# Designing a minibinder against a polyketide cyclase

The target is a polyketide cyclase from Pseudomonadota.

Target sequence: MAKVSVKKVINATAHTVWEYVSNWGGTSEWIPGVGPVTVEGDGVGAIRSADLAPETGFPGRISERLESYDNQVMAFSYSVIGDSPIPITDYLASMSVEKLSNNTCEVTWESTWETELDESELIAAFEMLYSISLDNVAKATC

Starting binder sequence: LDEVVLDLAPDEPEGARLTIRLLRTNPPFQMFIYAAASADELSPESEEIAIRYLSRVSPPLGRFARRPGGLDIMRRLYEAAV

Folding the sequences together gives this model.
Amino acid sequence: MAKVSVKKVINATAHTVWEYVSNWGGTSEWIPGVGPVTVEGDGVGAIRSADLAPETGFPGRISERLESYDNQVMAFSYSVIGDSPIPITDYLASMSVEKLSNNTCEVTWESTWETELDESELIAAFEMLYSISLDNVAKATC
Amino acid sequence: LDEVVLDLAPDEPEGARLTIRLLRTNPPFQMFIYAAASADELSPESEEIAIRYLSRVSPPLGRFARRPGGLDIMRRLYEAAV
């Protein structure tokens, strides 16, 4: 079982950052390589789908289901459903926002999954993707 | 396996012409380098991840990446890999 965990302190209010990352259909704005997002449903159980750009090395359409959402705790979890362009199984991820002060917060993005690929290489790829994406969140919310 | 030779600096103390094996069909490396190259500038956190990975791939590459401006090679690696 592979585990990825990336954290970033962002100089913005927890509320602002939470609303930005928890917008279920908004990932094309801040995750590199994610094309236009479509959403089916609303709330827990909603499915977002997008094409991954060929330049990512994993071209194809990925679909994700919102598994849990807690606006008070500022945390959500999601899974990949169906066939994945990234050859992973049992992908479960969470994002959470923790208030540190009136003007700072910490975002945590974690996942667990299995792969037939080289695990250490794919872990590094997810770490970079998560870290760059959180840099983009900081730029958009600061 | 496709290989690309990067001449990192002719004045490098180790005489650094590096052969970097860029696997044009290695999707995890491609995803890594695409993510890194998508940013105009890496945050300190993202720089640490990049340097750690590059050092594991090739210690001379990791040493070059720690130099001021050394991480500009991420875009060169991306262009060579794509």
């Amino acid at each position: 079982m592979a585990k990825v965990s990336v954290k970033k302190v962002i100089n913005a209010t927890a509320h602002t950052v939470w609303e930005y990352v928890s917008n279920w259909g908004g990932t094309s704005e801040w995750i590199p390589g994610v094309g236009p997002v479509t959403v089916e449903g609303d709330g827990v159980g909603a499915i977002r789908s997008a094409d991954l750009a060929p330049e990512t090395g994993f071209p194809g359409r990925i679909s994700e289901r919102l598994e849990s959402y807690d606006n008070q705790v500022m945390a959500f979890s999601y899974s990949v459903i169906g066939d994945s362009p990234i050859p992973i199984t049992d992908y479960l991820a969470s994002m959470s926002v923790e208030k540190l002060s009136n003007n700072t917060c910490e975002v945590t993005w974690e996942s667990t999954w299995e792969t037939e690929l080289d695990e250490s290489e794919l872990i590094a790829a997810f770490e970079m993707l998560y870290s760059i994406s959180l840099d983009n969140v900081a730029k958009a919310t600061c | 396996l496709d290989e690309v030779v990067l001449d990192l600096a002719p004045d490098e103390p180790e005489g650094a012409r590096l052969t970097i094996r860029l696997l044009r069909t290695n999707p995890p490396f491609q995803m890594f380098i695409y993510a890194a190259a998508s940013a105009d500038e890496l945050s300190p956190e993202s720089e640490e991840i990049a340097i750690r990975y590059l050092s594991r791939v090739s210690p001379p590459l990791g040493r070059f990446a720690r130099r001021p401006g050394g991480l500009d090679i991420m875009r060169r690696l991306y262009e060579a890999a794509v």

All structures and binding outcomes here are computational estimates, and none has been measured.

## Mutant 1

Q: In the starting binder, loop residue Asn26 hydrogen-bonds to target Glu121, and Ser46 in helix 4 to target Ser131 and Asp135. What does Asn26→Lys/Ser46→Ile do?

A: It is predicted to be strongly deleterious, so the starting design remains the current lead. No reliable bound arrangement emerges. Lost hydrogen bonds may be responsible, but the two substitutions cannot be judged separately.

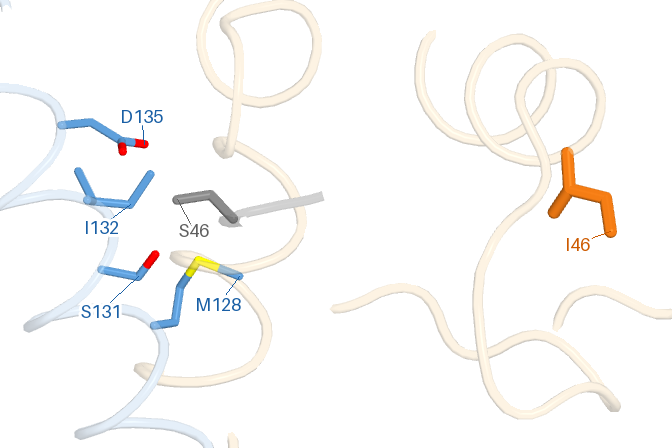
Ser46→Ile overlaid on the earlier pose near target Met128, Ser131, Ile132 and Asp135, with the old side chain gray, the new one orange and target residues blue. These views use one predicted model apiece and draw its polar contacts as dashes; a bond that most other predictions lack is treated as absent in the text.

## Mutant 2

Q: In binder helix 3, Pro28 rests against target Phe58, Leu117, Glu121 and Leu122. Binder Met31 contacts target Phe58, Ala125 and Phe126 and shares a backbone hydrogen bond with Thr56. How does Pro28→Trp/Met31→Tyr fare?

A: The pair is predicted to be deleterious and is dropped. Trp28 reaches target Ile86, Pro87 and Phe126, and Tyr31 bonds to the backbone of target Pro32. However, binder Tyr34 loses its bond to target Gly33, and binder Ala35 leaves target Met128 and Leu129. The two large rings probably displace the helix.

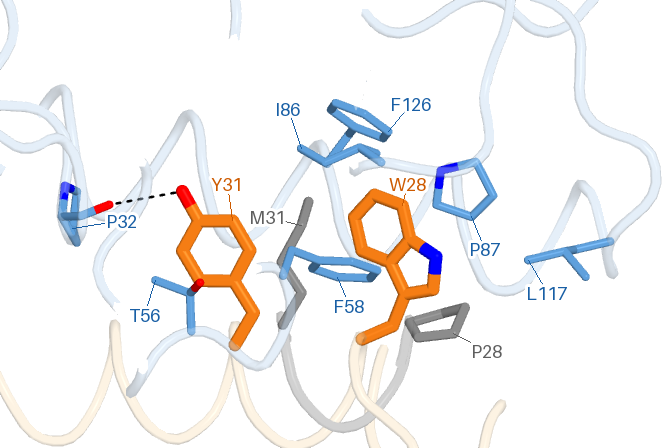
Pro28→Trp/Met31→Tyr with target Pro32, Thr56, Phe58, Ile86, Pro87, Leu117 and Phe126.

## Mutant 3

Q: Also in helix 3, Pro27 touches target Gly57 and Phe58, while binder Gln30 touches target Thr56 and Gly57 and bonds to the Glu55 backbone. What follows from Pro27→Gly/Gln30→Leu?

A: The effect is predicted to be neutral, and the current lead stands. Gly27 only grazes the target, Leu30 keeps just target Gly57, and binder Tyr34 loses its bond to target Gly33. The lost contacts seem to contribute little.

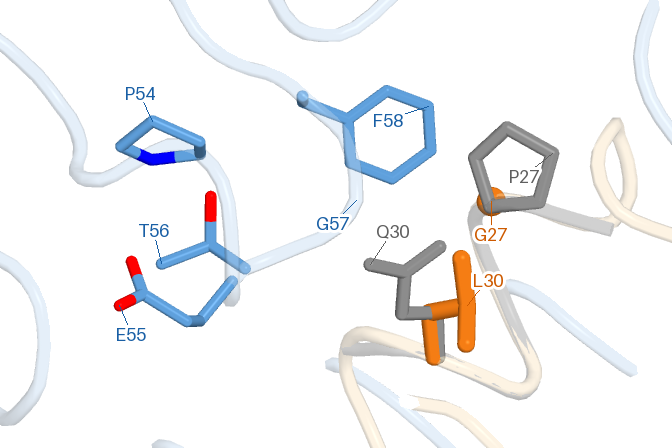
Pro27→Gly/Gln30→Leu beside target Pro54, Glu55, Thr56, Gly57 and Phe58.

## Mutant 4

Q: Ala36 in helix 3 contacts target Met128. Glu45 in helix 4 forms a salt bridge with target Lys8 and lies near the like-charged target Asp135. What about Ala36→Pro/Glu45→Ile?

A: This mutant is predicted to be strongly deleterious and is discarded. It cannot be placed on the target with confidence. Proline may distort the helix and isoleucine cannot form a salt bridge, so either could be responsible.

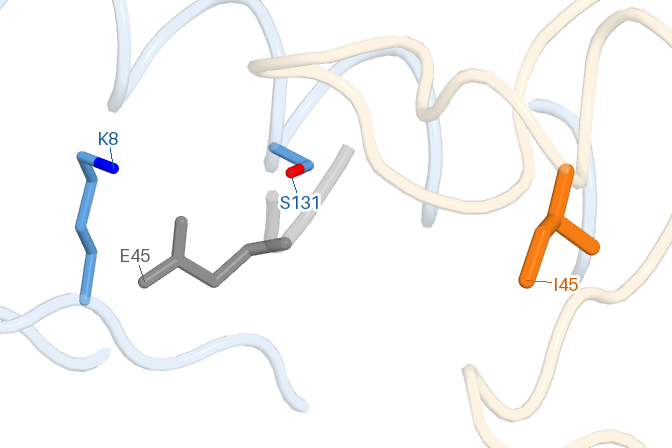
Glu45→Ile overlaid on the earlier pose, with target Lys8 and Ser131.

## Mutant 5

Q: Leu6 in binder helix 1 makes no consistent contact with the target. What is the effect of Leu6→Ala?

A: It is predicted to be beneficial, and this mutant becomes the current lead. Ala6 also stays off the target. Elsewhere, binder Tyr78 gains a hydrogen bond to the backbone of target Glu55, and binder Ile49 loses contact with target Glu127. The contacts do not clearly explain the gain, which may be indirect.

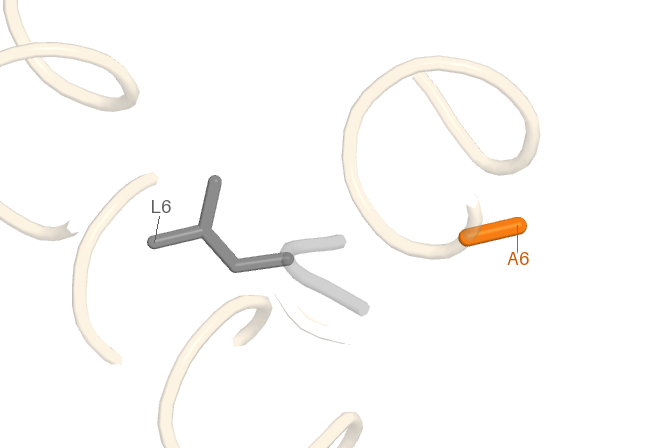
Leu6→Ala with the old binder overlaid on the new pose and no target residue near enough to draw.

## Mutant 6

Q: Ala35 in helix 3 sits against target Met128 and Leu129, and Ala50 in helix 4 brushes the same methionine. How does Ala35→Val/Ala50→Phe compare?

A: Predicted to be deleterious, it is set aside. Val35 adds target Pro32 and Ile132, and Phe50 presses on target Met128. Yet binder Gln30 loses its bond to target Glu55, and binder Met31 loses target Phe126. The added bulk may unseat helix 3.

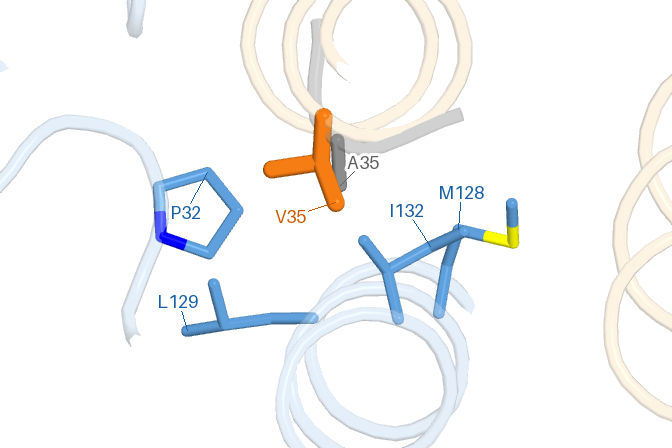
Ala35→Val among target Pro32, Met128, Leu129 and Ile132.

## Mutant 7

Q: Binder loop residue Ser43 hydrogen-bonds to target Asp135, and Arg52 in helix 4 forms a salt bridge with target Glu127. What happens with Ser43→Gln/Arg52→Phe?

A: The combination is predicted to be strongly deleterious and is not kept. The modelled complex is too uncertain to read contacts from. Disturbing two polar links at once is a plausible cause.

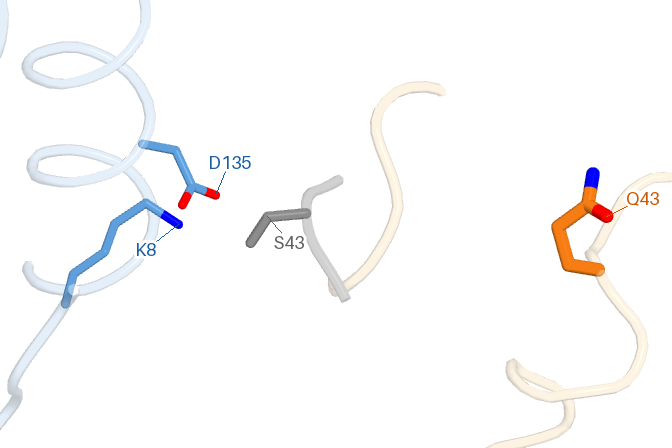
Ser43→Gln overlaid on the earlier pose, with target Lys8 and Asp135.

## Mutant 8

Q: Binder Met31 now lies among target Phe58, Ile86, Ala125 and Phe126, with its backbone bonded to Thr56. Further along helix 3, Ser38 touches target Pro32. What does Met31→Asn/Ser38→Ile do?

A: It is predicted to be strongly deleterious, leaving the current lead unchanged. Neither new residue holds a stable contact, and binder Gln30, Ala35 and Ala36 lose packing too. Asparagine may suit the hydrophobic pocket poorly, or isoleucine may crowd target Pro32.

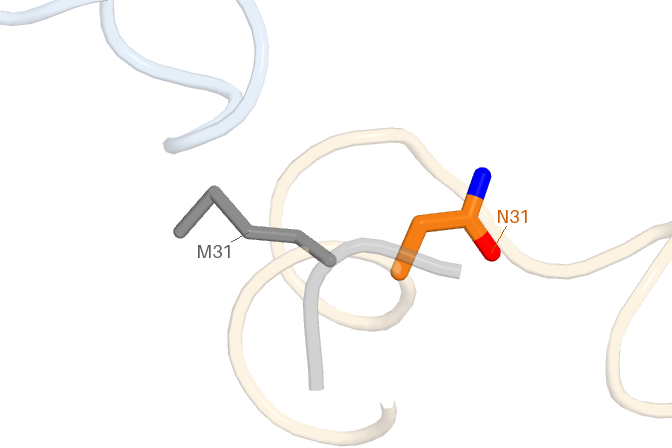
Met31→Asn with the old binder overlaid on the new pose and no target residue near enough to draw.

## Mutant 9

Q: Binder Asn26 bonds to target Glu121, and binder Ser46 to target Ser131 and Asp135. How does Asn26→Tyr/Ser46→Leu fare?

A: This pair is predicted to be deleterious and is dropped. Tyr26 lies against target Glu121 and Leu46 against target Ser131, without hydrogen bonds. Binder Ser43 and Glu45 also lose their respective links to target Asp135 and Lys8. Packing appears to be a poor replacement for these polar interactions.

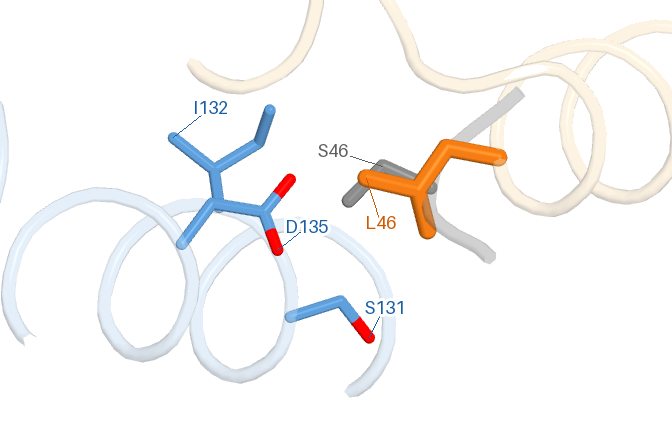
Ser46→Leu with target Ser131, Ile132 and Asp135.

## Mutant 10

Q: What happens when binder Ser46, the partner of target Ser131 and Asp135, changes alone in Ser46→His?

A: The substitution is predicted to be deleterious, so serine stays. His46 contacts target Ser131, Ile132 and Asp135 and still bonds to the aspartate, but binder Ser43 loses its hydrogen bond and binder Glu45 its salt bridge. Leucine showed the same losses, suggesting that position 46 must be small for its neighbours to reach the target.

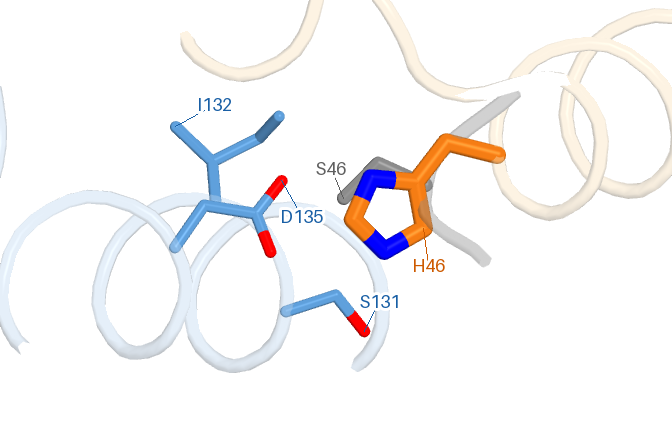
Ser46→His with target Ser131, Ile132 and Asp135.

## Mutant 11

Q: Binder Pro28 contacts target Phe58, Leu117, Glu121 and Leu122, and Tyr78 in helix 6 bonds to the backbone of target Glu55. What comes of Pro28→Ile/Tyr78→Phe?

A: The pair is predicted to be beneficial, and both substitutions join Ala6 in the current lead. Ile28 keeps all those partners except target Phe58, while Phe78 leans on target Glu55 without a hydrogen bond. Binder Pro27, Ile49 and Tyr53 gain contacts with target Gly57, Glu127 and Glu121, respectively. The fit may be closer overall, though neither substitution can be credited alone.

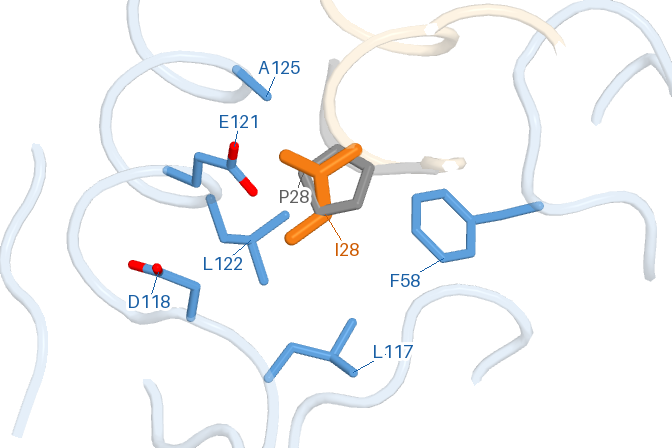
Pro28→Ile with target Phe58, Leu117, Asp118, Glu121, Leu122 and Ala125.

## Mutant 12

Q: Binder Pro27 touches target Gly57 and Phe58, and binder Ser43 bonds to target Asp135. What does Pro27→Arg/Ser43→Arg do?

A: It is predicted to be neutral and is not carried forward. Arg27 retains target Phe58, and Arg43 forms a salt bridge with target Asp135. One polar link probably just replaces another.

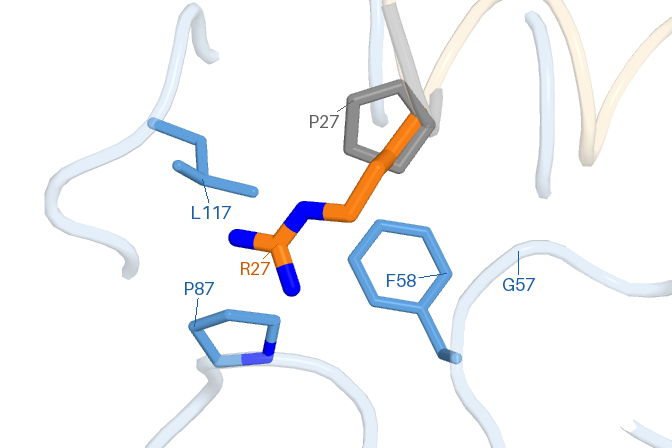
Pro27→Arg with target Gly57, Phe58, Pro87 and Leu117.

## Mutant 13

Q: In helix 4, Ile49 contacts target Glu127 and Met128, and binder Arg56 skims target Ser120. How does Ile49→Val/Arg56→Ala compare?

A: The current lead stays, as the change is predicted to be neutral. Val49 keeps both partners, and Ala56 has no lasting contact. A smaller branched side chain seems sufficient at position 49.

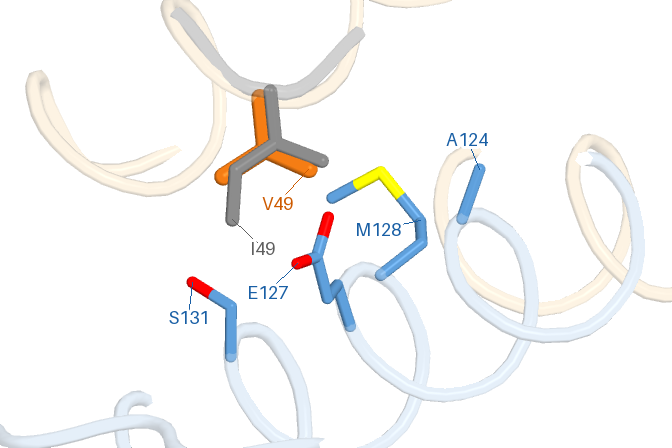
Ile49→Val with target Ala124, Glu127, Met128 and Ser131.

## Mutant 14

Q: Just before helix 3, binder Asn26 hydrogen-bonds to target Glu121. What is the effect of Asn26→Gly?

A: Glycine is predicted to be deleterious, so asparagine is retained. Gly26 no longer engages the target. The cost probably reflects the missing hydrogen bond, a more flexible loop, or both.

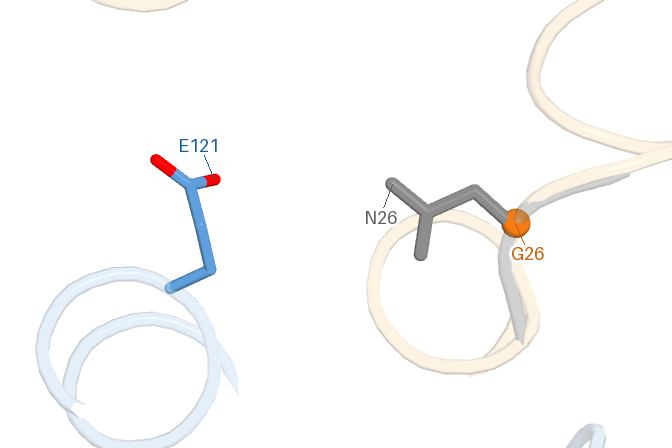
Asn26→Gly beside target Glu121.

## Mutant 15

Q: Binder Ile28 touches target Leu117, Glu121 and Leu122, while binder Glu45 pairs with target Lys8 near Asp135. What about Ile28→Leu/Glu45→Gln?

A: This mutant is predicted to be neutral and is not adopted. Leu28 adds target Phe58, and Gln45 trades the salt bridge for a hydrogen bond to the backbone of target Lys7. Binder Pro27 loses target Gly57, and binder Met31 its backbone bond to target Thr56. Gains and losses may cancel.

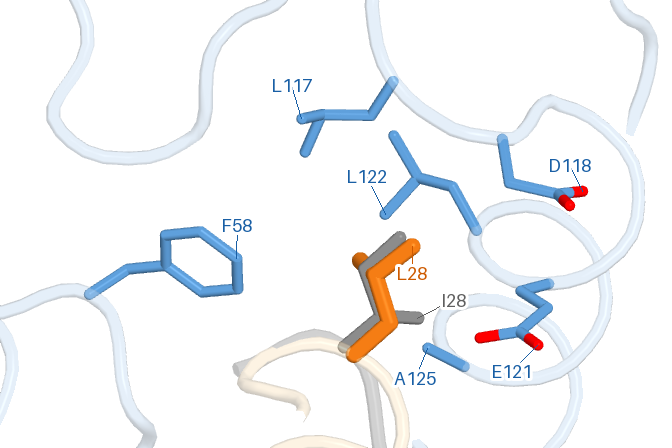
Ile28→Leu with target Phe58, Leu117, Asp118, Glu121, Leu122 and Ala125.

## Mutant 16

Q: Binder Asn26 bonds to target Glu121, and binder Ile49 rests on target Glu127 and Met128. How does Asn26→Tyr/Ile49→Val fare?

A: It is predicted to be deleterious and is dropped. Tyr26 touches target Glu121 without bonding to it, while Val49 keeps its contacts. Since valine is tolerated in mutant 13, losing asparagine is the likelier cause.

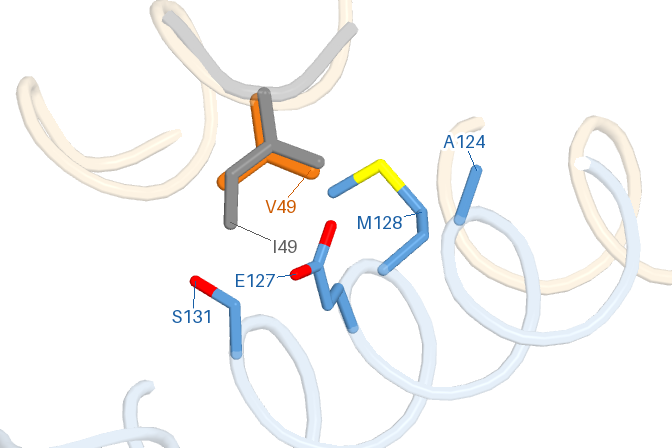
Ile49→Val near target Ala124, Glu127, Met128 and Ser131.

## Mutant 17

Q: Binder Met31 contacts target Phe58, Ile86, Ala125 and Phe126 and bonds to the Thr56 backbone. Binder Ala36 touches target Met128. What follows from Met31→Ser/Ala36→Phe?

A: Together they are predicted to be neutral, and neither is kept. Ser31 bonds to the backbone of target Thr56 and touches Phe58. Binder Phe36 spans target Met128 and Ile132, while binder Ala35 loses target Leu129. The ring may offset the lost methionine packing, or that packing may be dispensable.

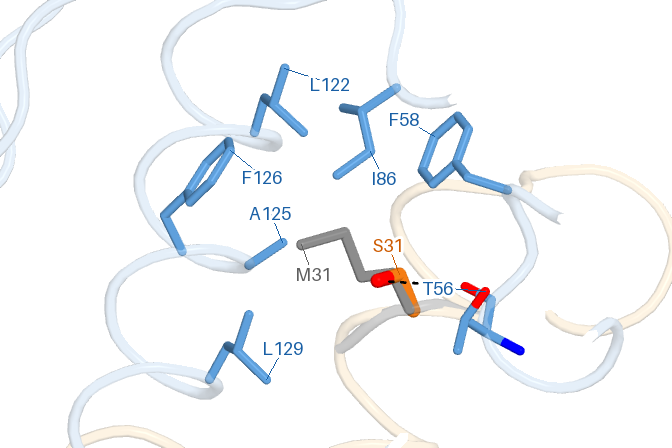
Met31→Ser with target Thr56, Phe58, Ile86, Leu122, Ala125, Phe126 and Leu129.

## Mutant 18

Q: Ala50 in helix 4 lightly touches target Met128, and Phe64 in helix 5 has no regular target contact. What does Ala50→Met/Phe64→Leu do?

A: Predicted to be beneficial, this mutant becomes the current lead. Met50 still only brushes target Met128, and Leu64 stays off the target, so the contacts do not explain the result. Repacking within the binder is one possibility.

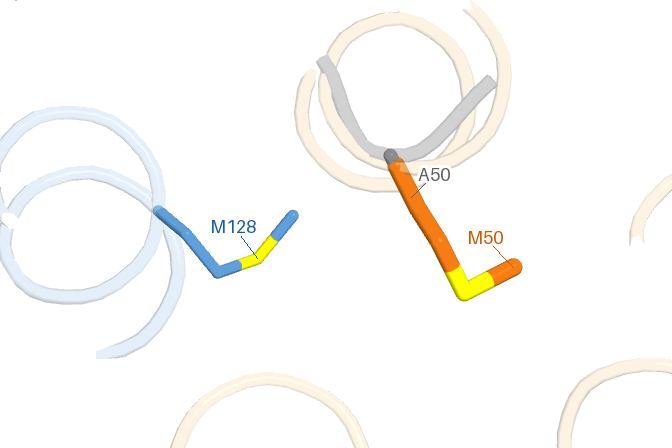
Ala50→Met beside target Met128.

## Mutant 19

Q: Binder Ile28 contacts target Leu117, Glu121 and Leu122. What happens when Ile28→Pro restores the original residue?

A: The reversal is predicted to be neutral, and isoleucine stays. Pro28 regains target Phe58, and binder Asn26 recovers a bond to target Glu121 that is not evident in the current lead. Binder Met31 loses target Ile86, and binder Tyr53 loses target Glu121. This hints that Tyr78→Phe matters more in mutant 11, although the surrounding sequence now differs.

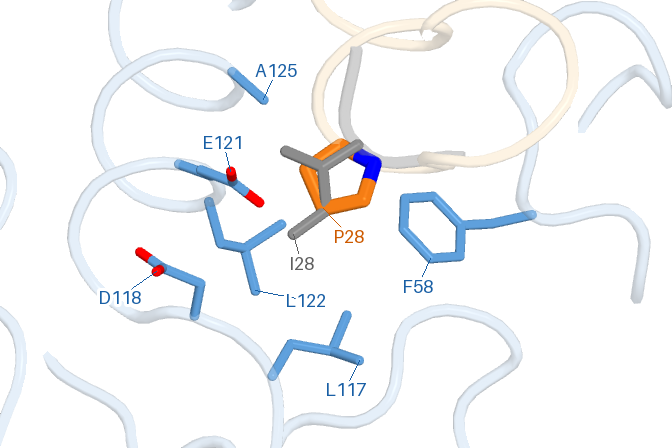
Ile28→Pro with target Phe58, Leu117, Asp118, Glu121, Leu122 and Ala125.

## The final design

The best design is mutant 18, carrying Leu6→Ala/Pro28→Ile/Ala50→Met/Phe64→Leu/Tyr78→Phe. Together these substitutions are predicted to be strongly beneficial relative to the start, and the interface is modelled with confidence.

Final binder sequence: LDEVVADLAPDEPEGARLTIRLLRTNPIFQMFIYAAASADELSPESEEIMIRYLSRVSPPLGRLARRPGGLDIMRRLFEAAV

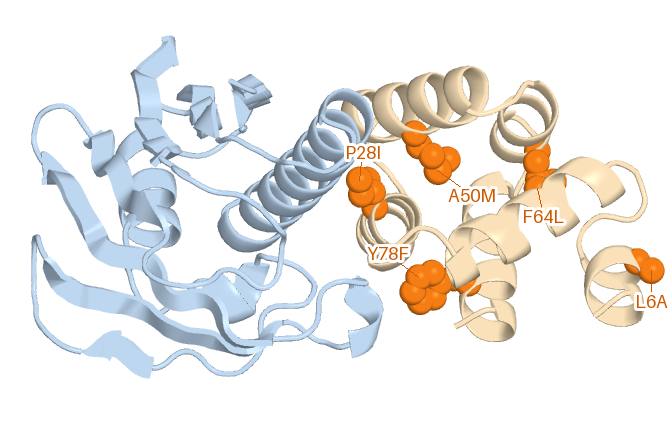
The whole final complex, with the target pale blue, the binder pale orange and side chains that differ from the start as orange spheres.

## What this target wants from a binder

The predictions favor a largely hydrophobic helix 3 laid against target Phe58, Leu122, Ala125, Phe126, Met128 and Leu129. Binder position 28 accepts isoleucine, leucine or proline. Binder Met31 and Phe32 supply much of the packing, although serine at 31 is tolerated alongside phenylalanine at 36. Binder Tyr34 and Ser38 meet the target loop around Pro32, and a small residue appears to suit binder position 35.

Around this patch, the predictions favor compact hydrogen-bonding residues: Asn26 near target Glu121, and Ser46 facing target Ser131 and Asp135. Binder positions 43 and 45 tolerate some polar alternatives, and 49 takes isoleucine or valine. Phenylalanine at 78, methionine at 50 and leucine at 64 are favored as members of pairs, while Ala6 shows that a position outside the interface can improve predicted binding.

The clearest changes to avoid are replacing binder Asn26 and enlarging binder Ser46. Paired substitutions also argue against large rings at both 28 and 31, added bulk at 35 with a ring at 50, asparagine at 31 with isoleucine at 38, proline at 36 with isoleucine at 45, and glutamine at 43 with phenylalanine at 52. In these models, a larger side chain's new contacts often come at the expense of those its neighbours already make.